Binding this site on HigA, an addiction module antitoxin from Lactobacillaceae, poses a mixed chemical problem. Helices and loops present hydrophobic side chains beside exposed backbone and charged residues, so a binder has to cover nonpolar surface without stranding the polar groups around it. The binder here is a nanobody, numbered sequentially rather than by an antibody scheme. All structures and effects on binding are computed, and none is measured.

Target sequence: MLKNNIPTPKLSEILYEEFMVPLNVSIKMIARATNESTSIIQDILNDKKKITVNISTGLGKLFGVSPKYFFNIQNEIELRNTKYMSTTKTSIPKNKGMLVLIN

Starting nanobody: QVQLVESGGGLVQAGGTLKLSCAASGSISSFNIMAWYRQAPGKQRELVASITVYGNTLYADSVKGRFTISKDNAENTLYLRMNSLKPEDTAVYYCKAVRVLPYGHVGYWGQGTQVTVSS

Backbone model:
């Protein structure tokens, strides 16, 4: 119940809403920074493709974060989706549009 | 809180050179990105150039080869050297600094400095 009331954000939503929009970064800029086609970047933003380590490295260079920052976010989202299939409930609220990384 | 103050704008003839400065009230070494934006009358604010904590730079296509972004961590200052200026470069230029946090990000804006390029 609580897990379903506070949905885990998608990687695409974090990339678009937390990085691209506030910084006025276009798909073309990302494609250039990651050495990928604009079609592949659009597919990532539409949740049709997952990011690779190479793409995460380019995003890190572009946004001034570690090479594995976005890749780790993607993996943490996948892990959280798996963990909440357990019968033991742990409620971790999320801020709107931002992944909370609690360690 | 970090304050950012731009300077170095003014009126210049087409083909001329200007150097903009953005002085920070605190250390800039921890910002993930520092950037220059500009806004011409009746247009949306656009990214001109950015530099990351790792020294990687990005330029808008319209300024690539003419503008150079740099920073000096010891002086807590971001720079934009603008060569071969064109009338279409006329705008208010803004400095931005961004710190990425595990729970979000914090952005700081300067007040802007006017650049006017006459033909």
């Amino acid at each position: 119940m609580l897990k379903n009331n506070i949905p885990t954000p998608k990687l695409s939503e974090i990339l678009y809403e937390e990085f691209m929009v506030p910084l006025n970064v276009s798909i073309k800029m990302i494609a250039r920074a990651t050495n990928e086609s604009t079609s592949i970047i659009q597919d990532i933003l539409n949740d049709k493709k997952k990011i690779t380590v190479n793409i995460s490295t380019g995003l890190g260079k572009l946004f001034g974060v570690s090479p594995k920052y976005f890749f780790n976010i993607q993996n943490e989202i996948e892990l959280r989706n798996t963990k909440y299939m357990s019968t033991t409930k742990t409620s971790i609220p999320k801020n709107k549009g931002m992944l909370v990384l609690i360690n | 809180q970090v304050q950012l103050v731009e300077s170095g704008g003014g009126l210049v003839q087409a083909g001329g050179t200007l150097k903009l400065s953005c002085a920070a009230s605190g250390s800039i070494s921890s910002f993930n990105i520092m950037a220059w934006y500009r806004q011409a009358p009746g247009k949306q604010r656009e990214l001109v150039a950015s530099i990351t904590v790792y020294g990687n730079t990005l330029y808008a296509d319209s300024v690539k080869g003419r503008f150079t972004i740099s920073k000096d961590n010891a002086e807590n200052t971001l720079y934009l050297r603008m060569n071969s200026l064109k009338p279409e470069d006329t705008a208010v230029y803004y400095c931005k600094a961004v710190r990425v946090l595990p729970y979000g990000h914090v952005g700081y804006w300067g007040q802007g400095t006017q650049v006017t390029v006459s033909s």

The first variant is Y103R + H105I, in CDR3. Binder Tyr103 rests on target Val100, while binder His105 touches target Pro22 and hydrogen-bonds to the Glu18 backbone. Put simply, the pair is predicted to make this binder stick much more tightly. Ile105 lies against target Glu18 and Phe19, and Arg103 only grazes the target. Nonpolar packing at 105 may outweigh the lost hydrogen bond, though neither edit is tested alone. This variant becomes the current lead.

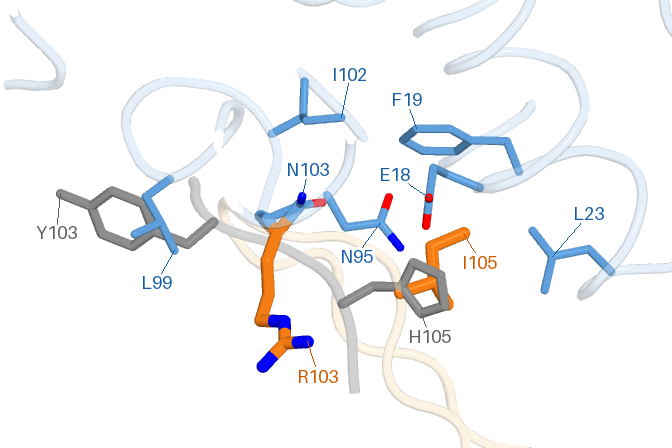
Y103R + H105I with target Glu18, Phe19, Leu23 and Asn95; old side chains are gray, new ones orange and target residues blue. In every panel, a dashed line is a polar contact in that particular model; the discussion ignores those that don't recur across predictions.

V100F enlarges a CDR3 valine that sits against target Val65 and Tyr69. The variant's predicted affinity decreases. The ring reaches target Phe19 and Phe63 and keeps Val65, but gives up Tyr69, suggesting that the compact valine fits this spot better.

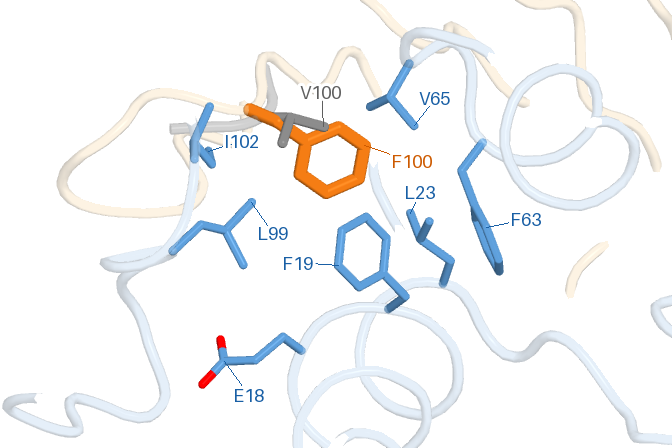
V100F with target Phe19, Leu23, Phe63 and Val65.

I33W + T52W replaces CDR1 Ile33, which contacts target Phe63, and CDR2 Thr52, which contacts target Gly64. What the pair does to modelled binding is weaken it greatly. The complex can no longer be placed reliably, perhaps because two indoles need more room than this close approach allows.

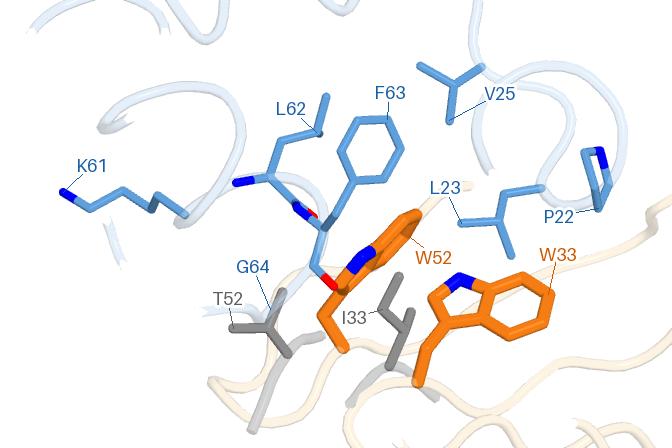
I33W + T52W with target Leu23, Leu62, Phe63 and Gly64.

V98E changes a CDR3 valine lying against target Leu23. Assuming the binder acquires it, the complex is expected to be much less stable. No dependable binding geometry emerges. A likely cause is the cost of stripping water from a carboxylate beside a leucine, which offers no polar partner.

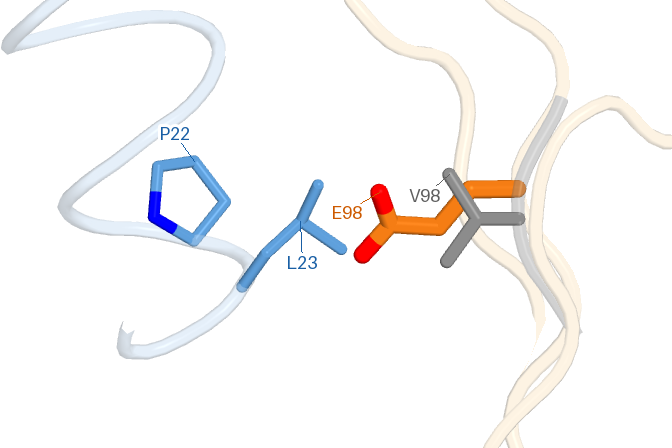
V98E with target Pro22 and Leu23.

P102R replaces a CDR3 proline that only brushes the target's C-terminal stretch. Introducing it increases predicted affinity, and it joins the current lead. The backbones of binder Arg102 and Leu101 now hydrogen-bond to target Tyr69, and binder Ile105 gains contact with target Pro22. Removing proline frees an amide NH and relaxes the loop, which may outweigh placing a positive charge near target Arg80.

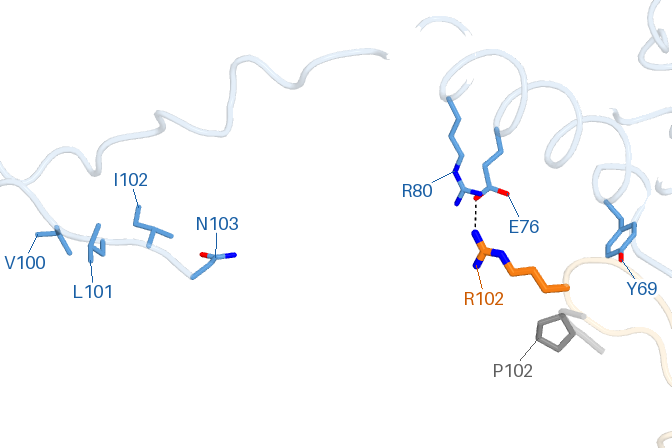
P102R with target Tyr69, Glu76 and Arg80.

I33N + V53I alters the CDR1 contact with target Phe63 and a CDR2 contact with target Gly64. In short, the modelled binder sticks far less tightly. Ile53 still meets target Gly64, but Asn33 hardly reaches target Leu62 and Phe63. Lost hydrophobic packing at 33 is the likelier cause, although the extra bulk at 53 could contribute.

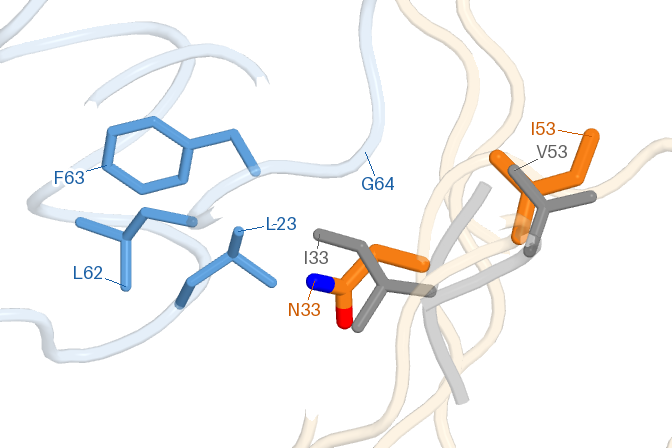
I33N + V53I with target Leu62, Phe63 and Gly64.

I105Y replaces the CDR3 isoleucine that now touches target Phe19, Pro22 and Leu23. This variant's computed affinity falls sharply. Tyrosine contacts target Glu18 and Pro22 but leaves Phe19 and Leu23, so a long, flat ring seems a poor substitute for a branched chain in this hydrophobic patch.

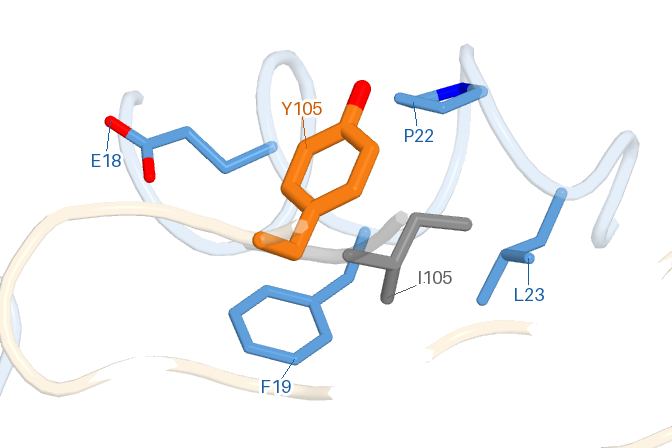
I105Y with target Glu18, Phe19, Pro22 and Leu23.

V53Y puts an aromatic ring where a CDR2 valine meets target Gly64. Its predicted effect on binding is to weaken it. Tyr53 holds no consistent contact with the target. Glycine offers only backbone to lean on, which a short side chain probably covers more easily.

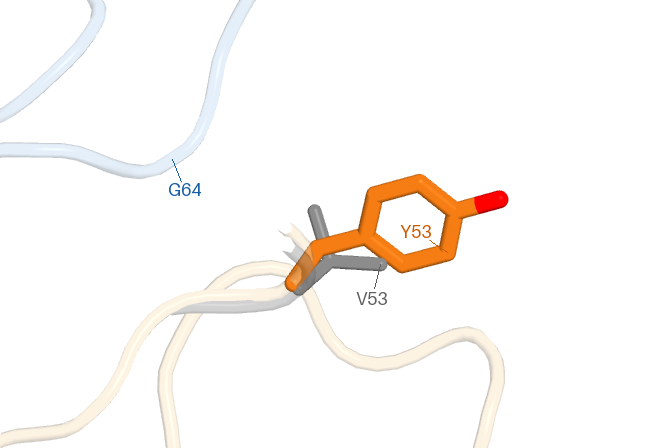
V53Y with target Gly64.

N56R + R102S changes CDR2 Asn56, which skims target Lys61, and CDR3 Arg102, which bonds through its backbone to target Tyr69 and lies near Arg80. With both edits, the complex is expected to be less stable. Ser102 keeps the backbone bond, while Arg56 lies against target Lys61. Repulsion between those positive charges is plausible, but losing the arginine at 102 may also matter.

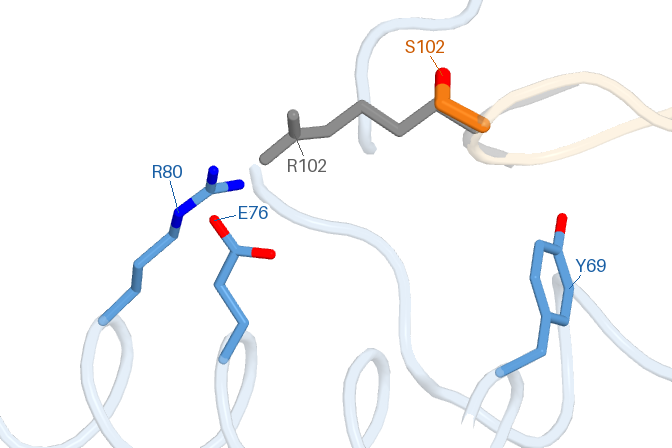
R102S with target Tyr69, Glu76 and Arg80.

T52S + V53Y edits two CDR2 residues that rest on target Gly64. Introducing the pair lowers computed affinity. Binder Ser52 and Tyr54 gain hydrogen bonds to the backbones of target Lys61 and Val65, respectively, while Tyr53 makes only glancing contact with Gly64. The new bonds apparently do not make up for looser packing.

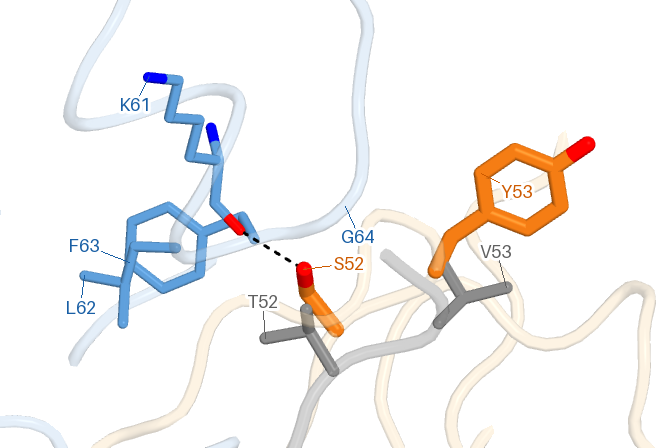
T52S + V53Y with target Lys61, Leu62, Phe63 and Gly64.

N32D + G104T changes CDR1 Asn32, which touches target Gly64 and hydrogen-bonds to its backbone, and CDR3 Gly104, which grazes target Glu18, Phe19 and Tyr69. Put simply, the binder is predicted to hold on much less tightly. Its placement is too uncertain to assign contacts. Aspartate cannot donate a side-chain hydrogen bond as asparagine does, which could explain this, though the threonine is not cleared.

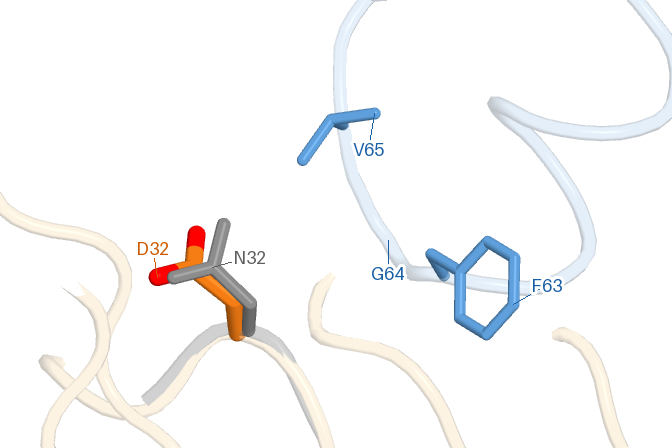
N32D, laid onto the current lead's pose, with target Phe63, Gly64 and Val65.

R102Y + I105P replaces the CDR3 arginine bonded to target Tyr69 and the isoleucine covering target Phe19, Pro22 and Leu23. The variant's modelled affinity decreases. Tyr102 loses the backbone bond, and Pro105 meets only target Glu18 and Phe19. Binder Tyr37 and Tyr54 gain hydrogen bonds to target backbone, but binder Asp61 loses its salt bridges to target Lys28 and Arg32. Such scattered changes suggest that the altered loop shifts the whole nanobody.

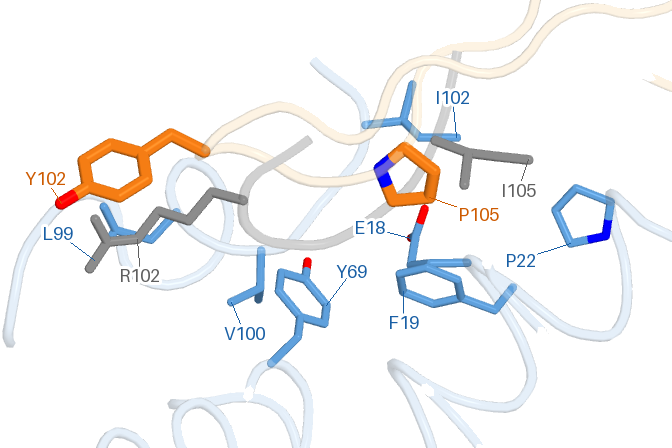
R102Y + I105P with target Glu18, Phe19, Pro22 and Tyr69.

T52R + G104L enlarges CDR2 Thr52, on target Gly64, and CDR3 Gly104, near target Glu18, Phe19 and Tyr69. What this does to predicted binding is weaken it severely. No trustworthy arrangement of the complex results. Crowding at 52 would fit the earlier tryptophan variant too, but both carry a second edit.

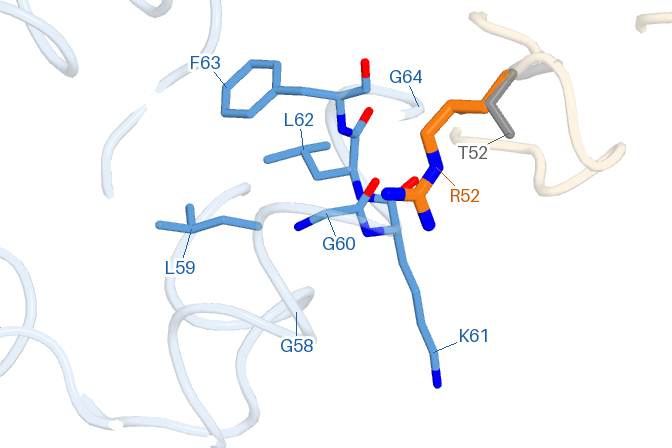
T52R, laid onto the current lead's pose, with target Lys61, Leu62, Phe63 and Gly64.

N56Q + R103A changes binder Asn56, at the edge of target Lys61, and binder Arg103, which now lies on target Ile14 near Arg80. Assuming the binder takes both, the modelled complex is less stable. Gln56 reaches target Lys61, but Ala103 has no lasting contact. Both CDR3 backbone bonds to target Tyr69 disappear, as does binder Val100's contact with target Phe19, so Arg103 may help seat the loop.

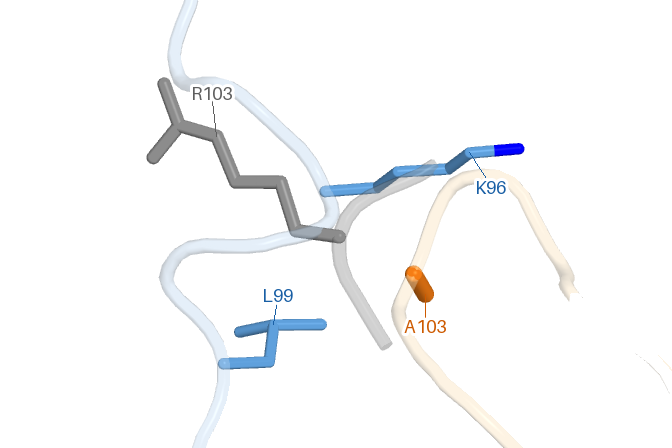
R103A, with the current lead laid onto the variant's pose, and target Lys96 and Leu99.

N56H + G104F puts rings at two lightly engaged binder positions, 56 near target Lys61 and 104 near target Glu18, Phe19 and Tyr69. Introducing them leaves predicted affinity about unchanged, and the current lead stays. His56 settles against target Lys61 and Phe104 against target Glu18. Position 104 evidently has room, but rings against these charged side chains seem to add little.

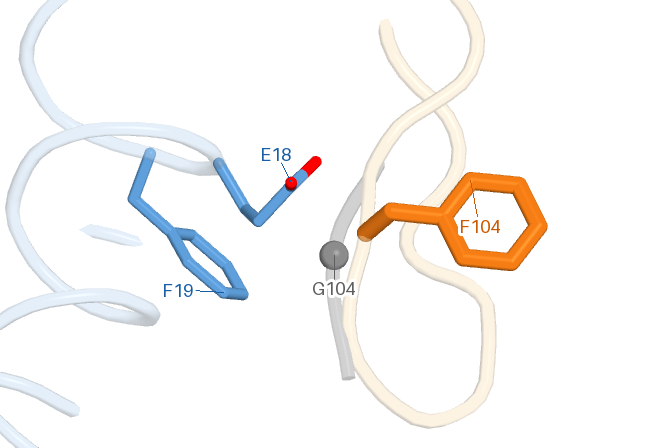
G104F with target Glu18 and Phe19.

Y54F + G104S removes a hydroxyl from the CDR2 ring on target Gly64 and Val65, and gives a side chain to the CDR3 glycine near target Glu18. In plain terms, the binder is predicted to stick more tightly, and both edits enter the current lead. Phe54 keeps the same contacts, and Ser104 rests against target Glu18. A less polar ring or a snugger CDR3 could be responsible; the two cannot be separated.

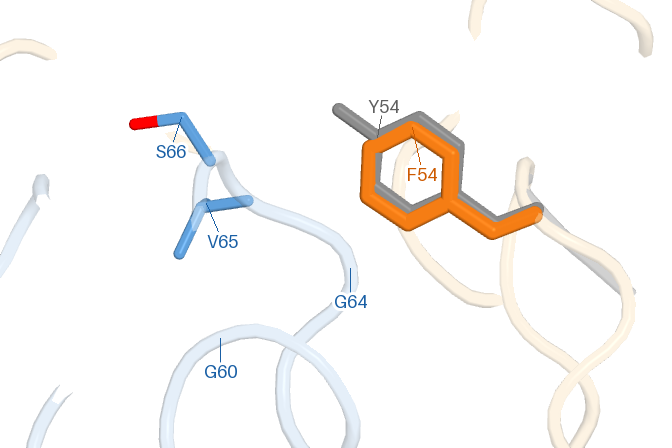
Y54F with target Gly60, Gly64, Val65 and Ser66.

F54L + V98M exchanges the CDR2 ring on target Gly64 and Val65 and the CDR3 valine on target Leu23. The variant's computed affinity drops. Leu54 loses steady contact, while Met98 stays on target Leu23. Some packing is gained elsewhere, but CDR3 loses a hydrogen bond to target Tyr69, a salt bridge to Glu76 and contact with Pro22. The longer methionine may displace the loop, though the leucine could share the blame.

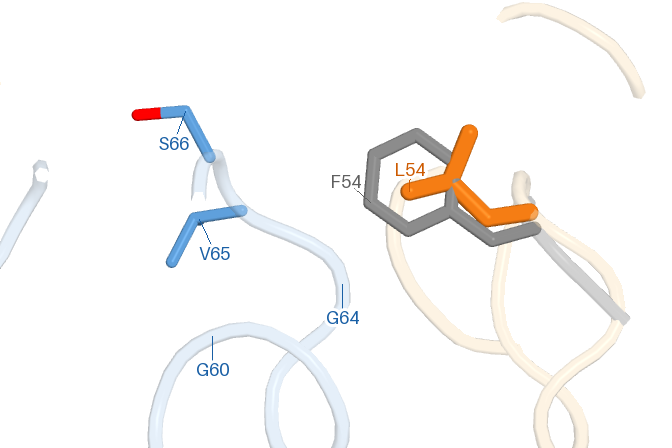
F54L with target Gly60, Gly64, Val65 and Ser66.

F54R alone replaces that same ring on target Gly64 and Val65. What it does to modelled binding is leave it roughly as is, and it is not kept. Arg54 merely skirts target Val65, Ser66 and Pro67, and binder Val53 loses contact with target Gly64. The contacts do not explain why these losses are tolerated.

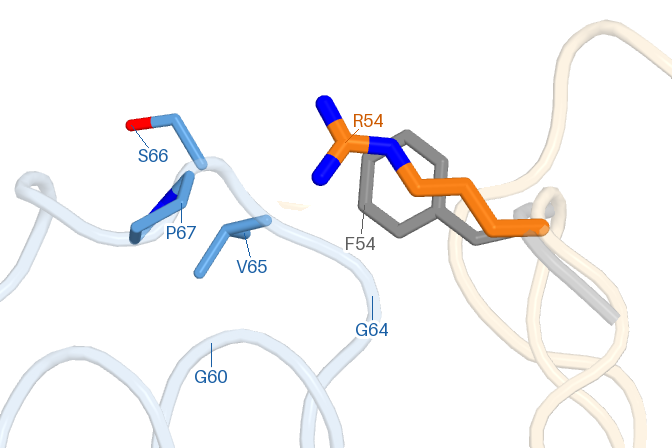
F54R with target Gly64, Val65, Ser66 and Pro67.

I33L swaps the CDR1 isoleucine on target Phe63 for its isomer. Assuming the binder acquires it, the complex is expected to be about as stable as before, so the current lead stands. Leu33 still covers target Phe63, although binder Val98 slips off target Leu23. Either aliphatic shape appears to serve.

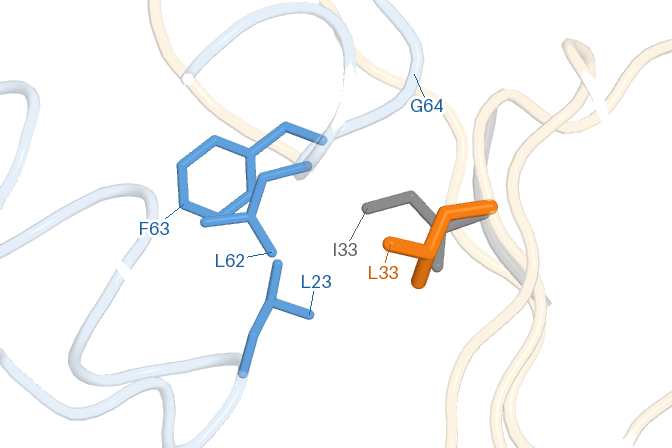
I33L with target Leu23, Leu62, Phe63 and Gly64.

The best design overall carries Y54F + P102R + Y103R + G104S + H105I. It is predicted to bind far better than the starting nanobody, with a confidently modelled interface.

Final sequence: QVQLVESGGGLVQAGGTLKLSCAASGSISSFNIMAWYRQAPGKQRELVASITVFGNTLYADSVKGRFTISKDNAENTLYLRMNSLKPEDTAVYYCKAVRVLRRSIVGYWGQGTQVTVSS

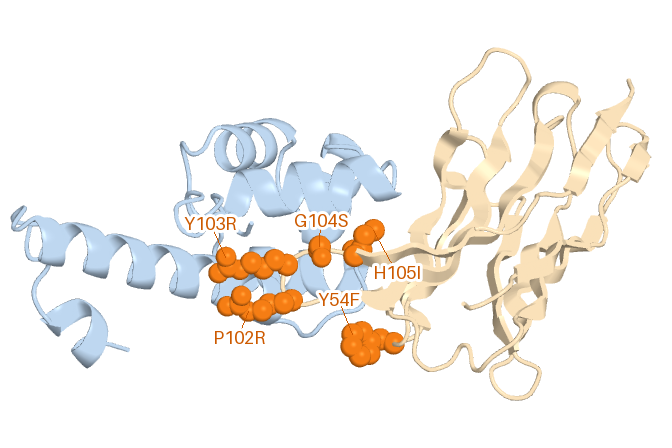
The whole final complex, with the target pale blue, the binder pale orange and side chains that differ from the start as orange spheres.

The predictions favor compact, branched hydrophobic residues in CDR3: Val98 on target Leu23, Val100 among target Phe19, Val65 and Tyr69, and Ile105 across target Phe19, Pro22 and Leu23. They also favor a loop whose backbone at 101 and 102 can hydrogen-bond to target Tyr69. In the final model, binder Arg102 and Arg103 both form salt bridges with target Glu76, and binder Ser104 sits against target Glu18.

Around target Phe63 and Gly64, the favored binder has an amide at 32, a medium aliphatic side chain at 33 and small residues at 52 and 53, though much of that evidence comes from paired edits. Binder positions 54, 56 and 104 appear more forgiving. The unedited framework contributes too, with Tyr37 bonding to the backbone of target Leu23 and Asp61 pairing with target Lys28 and Arg32. In the binder, the predictions argue against a negative charge at 98, aromatic rings at 53, 100 or 105, and proline at 102, and more tentatively against aspartate at 32, a polar or very large residue at 33, and bulk at 52.